Substitutions in a nanobody against a DUF1801 protein

The target is a DUF1801 domain-containing protein from Burkholderiales.

Target sequence: MPATYAAIKRAVIDVVDDFASKDDVVDNYKPSGGKLYDAKTKLITLYINDPVLAMMPIRFNKALRKVAGSGWKNVGSLDLMKKKTIGDLIKLACSAAKVTVSAGEPT

Starting nanobody, numbered sequentially along the chain: QVQLVESGGGLVQPGRSLRLSCAASGYTLSRYPMAWYRQAPGKQRELVASIFKSGFTTYADSVKGRFTISRDNGKNTVYLQMNSLKPEDTAVYYCNVLFTNYWGQGTQVTVSS

Computed backbone of the complex, before any changes:
Amino acid sequence: MPATYAAIKRAVIDVVDDFASKDDVVDNYKPSGGKLYDAKTKLITLYINDPVLAMMPIRFNKALRKVAGSGWKNVGSLDLMKKKTIGDLIKLACSAAKVTVSAGEPT
Amino acid sequence: QVQLVESGGGLVQPGRSLRLSCAASGYTLSRYPMAWYRQAPGKQRELVASIFKSGFTTYADSVKGRFTISRDNGKNTVYLQMNSLKPEDTAVYYCNVLFTNYWGQGTQVTVSS
Repeated sequence: MPATYAAIKRAVIDVVDDFASKDDVVDNYKPSGGKLYDAKTKLITLYINDPVLAMMPIRFNKALRKVAGSGWKNVGSLDLMKKKTIGDLIKLACSAAKVTVSAGEPT
Repeated sequence: QVQLVESGGGLVQPGRSLRLSCAASGYTLSRYPMAWYRQAPGKQRELVASIFKSGFTTYADSVKGRFTISRDNGKNTVYLQMNSLKPEDTAVYYCNVLFTNYWGQGTQVTVSS
């Protein structure tokens, strides 16, 4: 299956929810806004700080490889630790999957 | 109000096993990442194992292959199965909602001949 922004976004949100010390990130996310969380949400407000991001690569790469397929390039702890928002993670994942983000696809 | 209560610690000989339990009240453990930490006298508290909402687990290198973290959602309890125990595993073990201030009181594990 070809990689899409929507599939990558969903996989990123599933990983974020898995690592967050907050309830129901998946159900309360809309990338363009209008819900509690969006692409501009800072990861630290979900208690996802540098130690948490450093633990994320195995889970992140596994989830994203499943939706991005053979074109996926694994990301490391240093790539993830530079990120500040949910949108930053989506952008990183799209870049690693070689998916171009369109103007209407928030990051 | 969240309360975490560890149990199952004790004195055992090297090579034996122990199973620690962390029971919670006022908190649904399955909706949050959970961890076991340990602290030996004079040492910093260290992460031993974690279990995430999806069931993804992590382990410190020093315990990988010997310890197993698990969760029983029906009992609202997280476990640490500790096999092939070594004197170096001697510590107070703490249950924690990962990366928060929600800690249990700790349970002592002593591995000595």

Every structure and every change in binding here is a prediction, not a measurement.

Problem. The first trial is K53G+L98I. Binder Lys53, in CDR2, makes a salt bridge to target Asp17 and hydrogen bonds to nearby backbone, while the backbone of CDR3's Leu98 bonds to target Ser21. What happens?

Solution. Predicted affinity decreases, and the starting design remains the current lead. No reliable pose emerges. Glycine may loosen CDR2, but either substitution could be responsible.

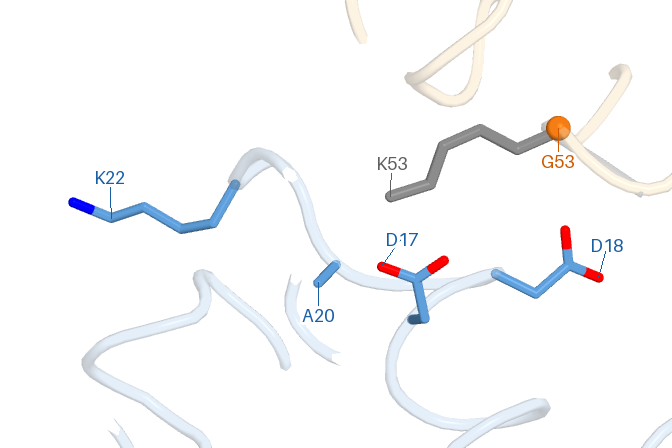
K53G laid onto the earlier pose near target Asp17, Asp18, Ala20 and Lys22, with the old side chain gray, the new residue orange and the target blue. These views use one predicted model apiece and draw its polar contacts as dashes; the text counts only contacts that most of the models share.

Problem. Binder Arg31 pairs with target Asp23 and Asp24, Pro33 rests on target Ala20, and Phe56 lies against target Phe19, Ile58 and Arg59. How does R31L+P33F+F56I fare?

Solution. It comes out behind in the prediction, with its placement uncertain. Leucine cannot form salt bridges, and phenylalanine may crowd the proline's spot.

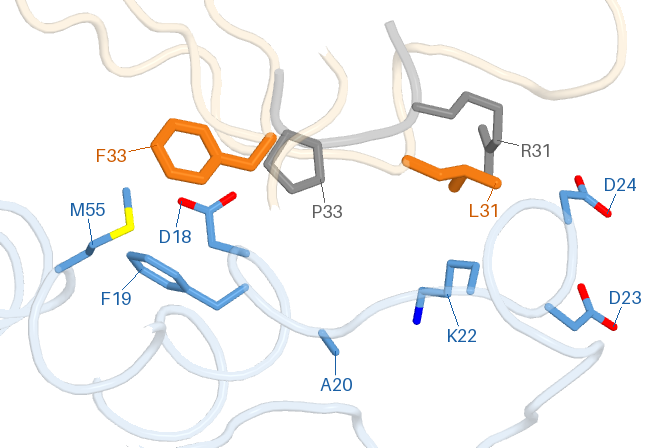
P33F and R31L near target Phe19, Ala20, Asp23 and Asp24.

Problem. R31E+Y32H+K53T replaces two binder residues paired with target aspartates, plus Tyr32, which touches target Ser21. What follows?

Solution. The set is computed to be unfavorable and yields no dependable structure. Removing positive charges while adding a negative one plausibly suits this acidic surface poorly.

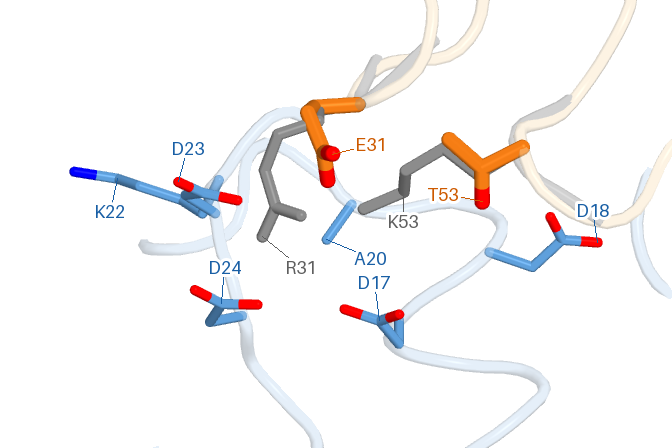
K53T and R31E laid onto the earlier pose, near target Asp17, Asp23 and Asp24.

Problem. Binder Ser54 hydrogen bonds to target Asp18 through side chain and backbone, and Leu98 bonds to target Ser21. What does S54V+L98R do?

Solution. The pair is predicted to be harmful, and the pose is unresolved. Valine lacks a hydroxyl to offer the aspartate, which may explain the loss.

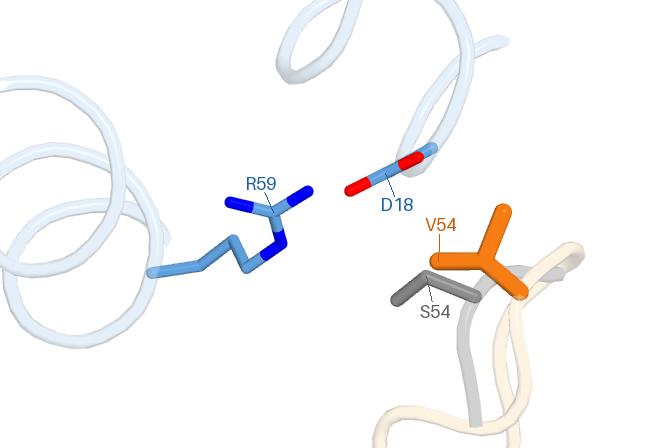
S54V beside target Asp18 and Arg59.

Problem. The next trial, R31Q+Y32S+S54Y, changes the binder's partners for target Asp23 and Asp24, Ser21, and Asp18, respectively. Which way does the prediction move?

Solution. Predicted affinity falls, and no trustworthy complex appears. Tyrosine has a hydroxyl, but perhaps holds it too far out to replace serine's.

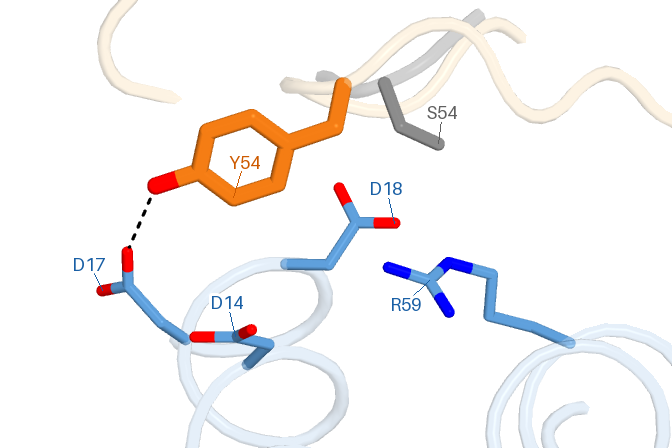
S54Y near target Asp14, Asp17 and Asp18.

Problem. Consider R31K+S54D+L98R, at binder positions that meet target Asp23 and Asp24, Asp18, and Ser21, respectively. What is the effect?

Solution. The variant comes out behind in the prediction, without a settled pose. Lysine preserves the charge at 31, but the new aspartate would face target Asp18 and probably repel it.

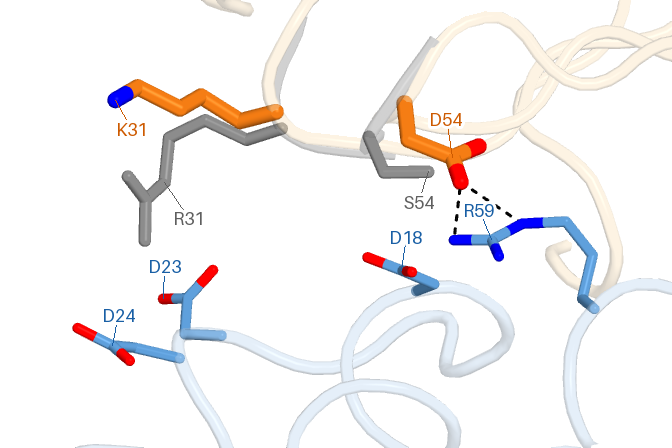
S54D and R31K near target Asp18, Asp23 and Asp24.

Problem. Binder Phe52 covers target Asp18 and Phe19, and Phe56 meets target Phe19, Ile58 and Arg59. What comes of F52S+F56D?

Solution. This is computed to be unfavorable, and the binder cannot be placed with confidence. Both rings go at once, presumably leaving too little nonpolar surface against target Phe19.

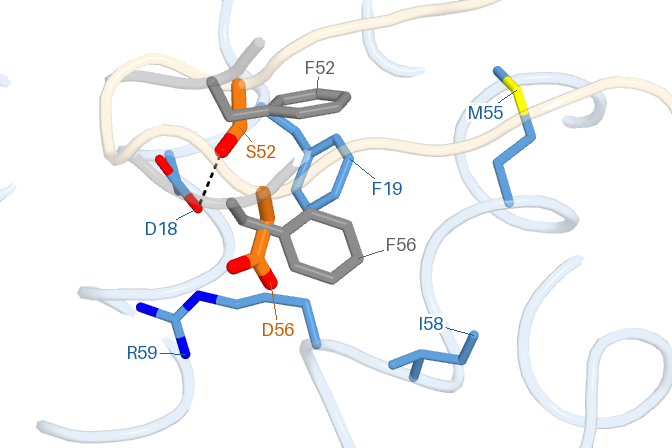
F56D and F52S near target Asp18, Phe19, Ile58 and Arg59.

Problem. Y32R+F52T replaces the binder's ring on target Ser21 and its ring on target Asp18 and Phe19. How does it compare?

Solution. Predicted affinity increases, and this becomes the current lead. Binder Arg32 still touches target Ser21 and takes over the Asp23 salt bridge from binder Arg31. Thr52 keeps the packing and adds a hydrogen bond to target Asp18, while binder Lys53 gains a backbone-to-backbone bond there. Both new side chains seem suited to acidic neighbors, though their contributions cannot be separated.

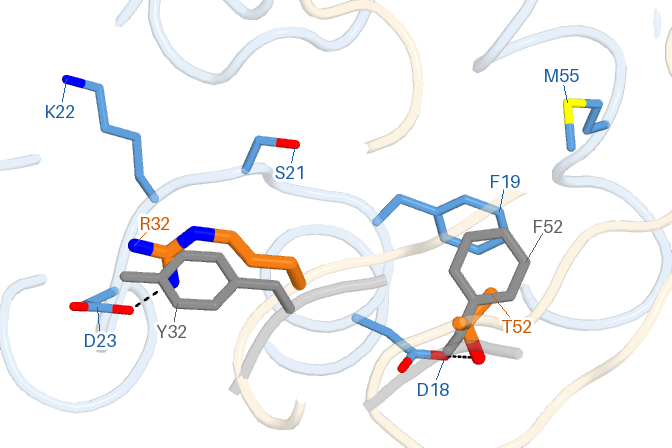
F52T and Y32R near target Asp18, Phe19, Ser21 and Asp23.

Problem. In the current lead, binder Phe56 leans on target Arg59, and Thr58 grazes target Met55. What does F56N+T58I bring?

Solution. Predicted affinity drops sharply, with no credible pose. Asparagine offers much less surface than a ring, and isoleucine gives up threonine's hydroxyl. Either could matter.

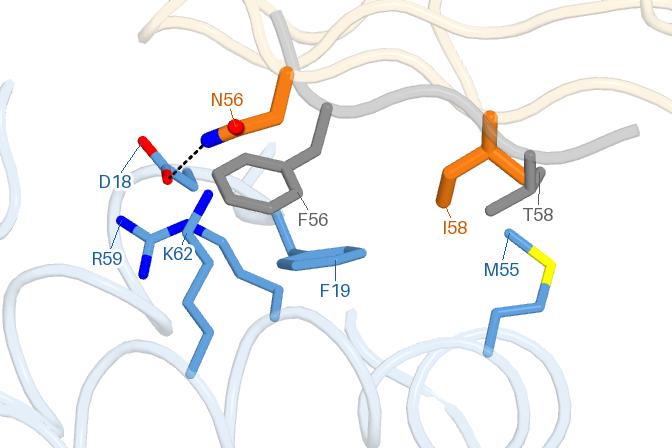
F56N and T58I near target Phe19, Met55 and Arg59.

Problem. Binder Tyr27 has no steady contact, Pro33 lies on target Ala20 and Ser21, and Thr52 bonds to target Asp18. How does Y27N+P33V+T52E do?

Solution. It comes out far behind in the prediction, and its position on the target is unclear. Glutamate beside target Asp18 likely trades a hydrogen bond for repulsion.

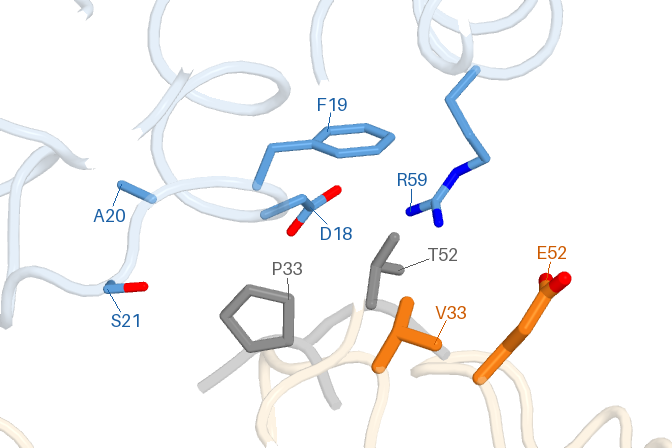
P33V and T52E near target Asp18, Phe19, Ala20 and Ser21.

Problem. F56Y+L98Q adds a hydroxyl to the binder's ring on target Arg59 and replaces the leucine whose backbone bonds to target Ser21. What is the result?

Solution. The pair is computed to be strongly unfavorable. With no reliable structure, the contacts cannot explain why such modest substitutions cost so much.

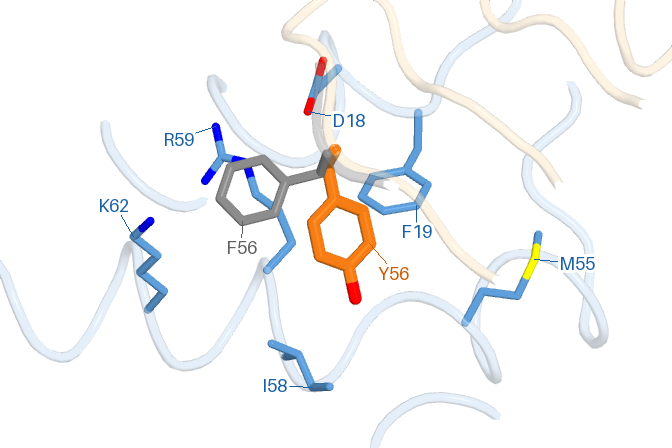
F56Y near target Phe19, Ile58 and Arg59.

Problem. Binder Ser50, in CDR2, only brushes target Met55. What does S50I do alone?

Solution. Predicted affinity increases greatly, giving a new current lead. Ile50 packs against target Phe19, Val52 and Met55, apparently filling a hydrophobic space that serine left open. Binder Leu47 now reaches target Pro51 and Val52, and binder Thr58 bonds to the backbone of target Met55. The gain comes despite losing binder Arg31's bridge to target Asp24 and the contacts of binder Arg32 and Leu98 with target Ser21.

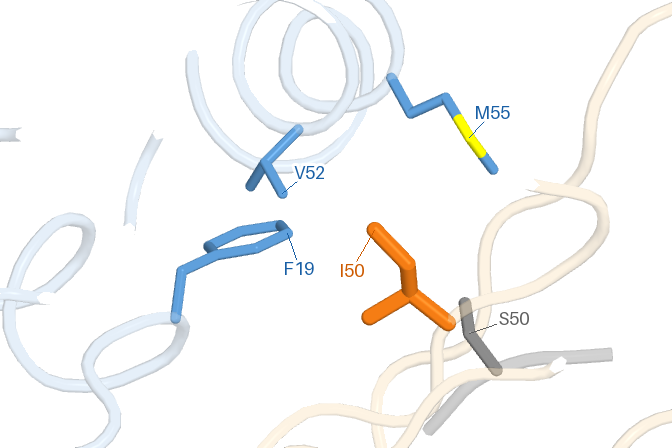
S50I among target Phe19, Val52 and Met55.

Problem. Binder Lys53 bridges to target Asp17, Ser54 bonds to target Asp18, and Thr58 touches target Phe19 and bonds to Met55. What happens with K53A+S54Y+T58W?

Solution. The set is predicted to be very harmful. The pose shifts: Ala53 loses the salt bridge, Tyr54 bonds to target Asp17, and Trp58 keeps only packing on target Met55. New contacts appear elsewhere, but binder Leu47 leaves target Pro51 and Val52, and Ile50 leaves target Phe19. The bulkier side chains may pry the binder off the hydrophobic patch.

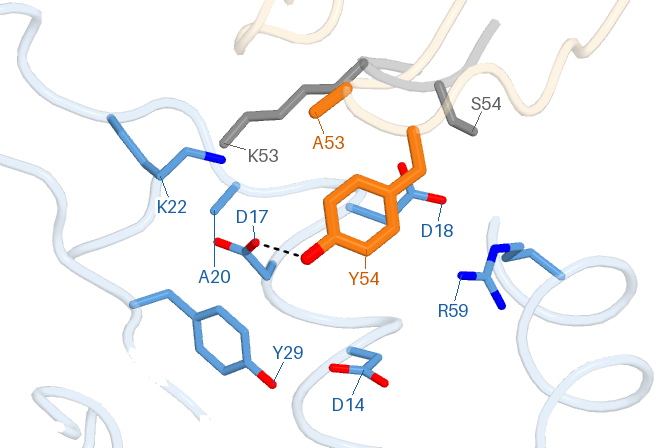
K53A and S54Y near target Asp17, Asp18, Ala20 and Lys22.

Problem. Binder Phe56 now sits on target Ile58 and Arg59, and Thr58 on target Phe19 and Met55. Where does F56L+T58Y land?

Solution. It lands far behind in the prediction, lacking a dependable pose. Tyrosine may be too large for threonine's place, and leucine cannot reproduce a flat ring.

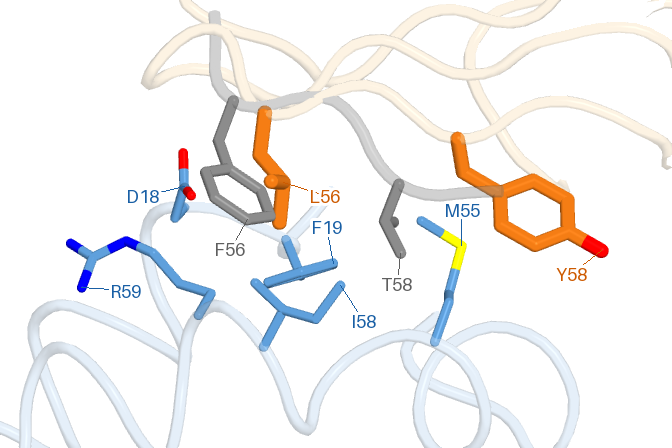
F56L and T58Y near target Phe19, Met55, Ile58 and Arg59.

Problem. This trial changes only the binder's ring on target Ile58 and Arg59. What does F56Q do?

Solution. Predicted affinity decreases. Gln56 still touches target Arg59 but loses Ile58, although binder Leu98 regains its bond to target Ser21. This isolated substitution suggests that phenylalanine's broad nonpolar face is useful here.

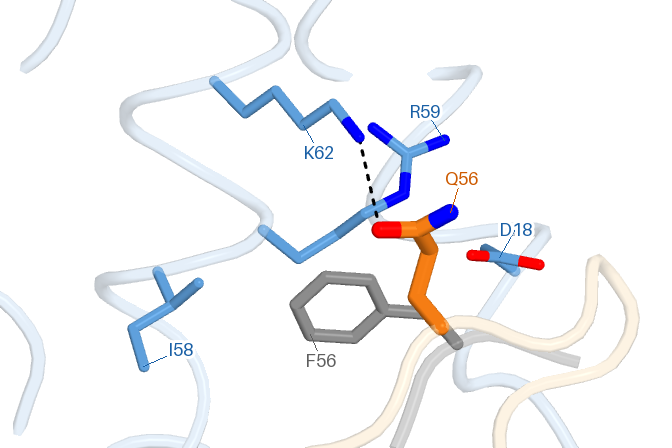
F56Q beside target Ile58 and Arg59.

Problem. Binder Lys53 bridges to target Asp17 and bonds to the backbone of target Asp17, Ala20 and Lys22. Leu98 skims target Tyr47 and Val52, and Thr100 skims the same tyrosine. How does K53Q+L98R+T100I fare?

Solution. It comes out ahead in the prediction and becomes the current lead. Gln53 gives up lysine's side-chain bonds but keeps packing and a backbone bond with target Asp18. Arg98 bonds to the backbone of target Phe19, binder Phe99 gains contact with target Asp23, and Ile100 has no steady partner. Arginine's reach may help, but no substitution is isolated, and L98R also appears in two earlier unfavorable combinations. The Asp17 salt bridge is evidently dispensable here.

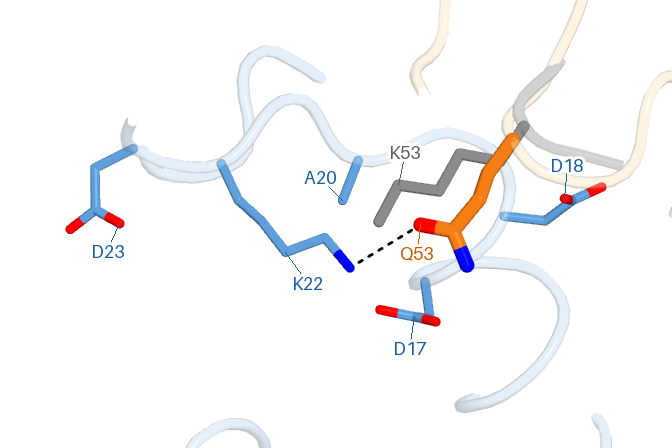
K53Q near target Asp17, Asp18, Ala20 and Lys22.

Problem. Binder Ile50 touches target Phe19, Val52 and Met55. What does its isomer do in I50L?

Solution. The substitution is computed to be unfavorable. Leu50 loses target Met55, binder Thr58 and Arg98 lose target Phe19, and binder Val97 loses its bond to target Ser21. Arg98 turns to target Asp23 and Tyr47, and Ile100 also meets that tyrosine. Shape seems to matter as well as hydrophobicity, with isoleucine's branch near the backbone fitting better.

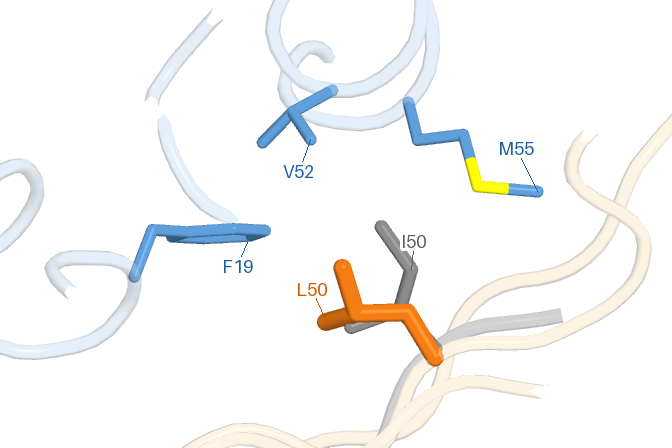
I50L among target Phe19, Val52 and Met55.

Problem. Binder Pro33 rests on target Phe19 and Ala20, Thr58 bonds to target Met55, and Phe99 spans target Ser21, Lys22, Asp23 and Tyr47. What follows from P33E+T58I+F99M?

Solution. Predicted affinity falls steeply, and no convincing pose is found. A charge against nonpolar residues, a missing hydroxyl and a lost ring are all plausible causes.

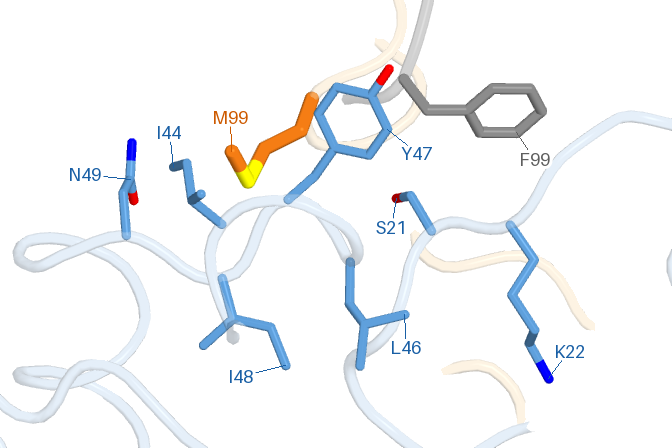
F99M laid onto the earlier pose, near target Ser21, Lys22 and Tyr47.

Problem. Binder Thr52 bonds to target Asp18 and packs against it and Phe19. What happens when T52F restores the starting residue?

Solution. The reversal is predicted to be severely harmful, leaving the pose undetermined. Phenylalanine cannot make the side-chain hydrogen bond, and its ring, accommodated in the starting design, may no longer fit beside binder Ile50.

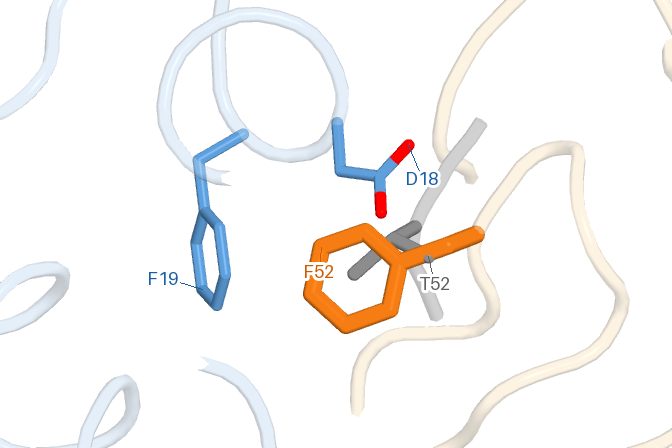
T52F beside target Asp18 and Phe19.

The best design overall carries Y32R+S50I+F52T+K53Q+L98R+T100I. Its predicted affinity is far higher than the start's, and its interface is modelled with confidence.

Final sequence: QVQLVESGGGLVQPGRSLRLSCAASGYTLSRRPMAWYRQAPGKQRELVAIITQSGFTTYADSVKGRFTISRDNGKNTVYLQMNSLKPEDTAVYYCNVRFINYWGQGTQVTVSS

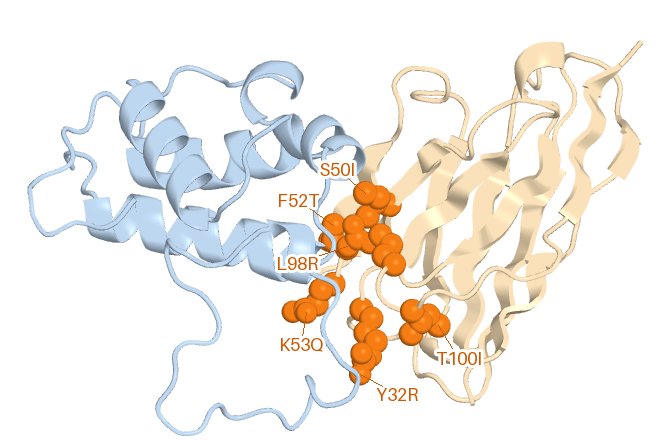
The final complex, with the target pale blue, the binder pale orange and side chains that differ from the start as orange spheres.

What does this target want from a binder? The predictions favor hydrophobic cover for target Phe19, Pro51, Val52 and Met55, supplied by binder Ile50 and framework Leu47, with isoleucine preferred over serine or leucine at 50. They favor small hydroxyl side chains at binder 52 and 54 for target Asp18, and phenylalanine at binder 56 for target Ile58 and Arg59. The evidence at 50, 52 and 56 is clearest, since single substitutions test those positions.

With support only from combined substitutions, the predictions also favor keeping binder Pro33 on target Phe19 and Ala20, Thr58 on target Met55, and Phe99 on target Tyr47 and the Ser21 loop. Binder Arg32, which finally pairs with target Asp27, and Arg98, bonded to the backbone of target Phe19, complete the polar edge. The predictions disfavor acidic side chains facing the target's aspartates, bulky rings at binder 52, 54 or 58, and giving up hydrophobic packing for peripheral contacts.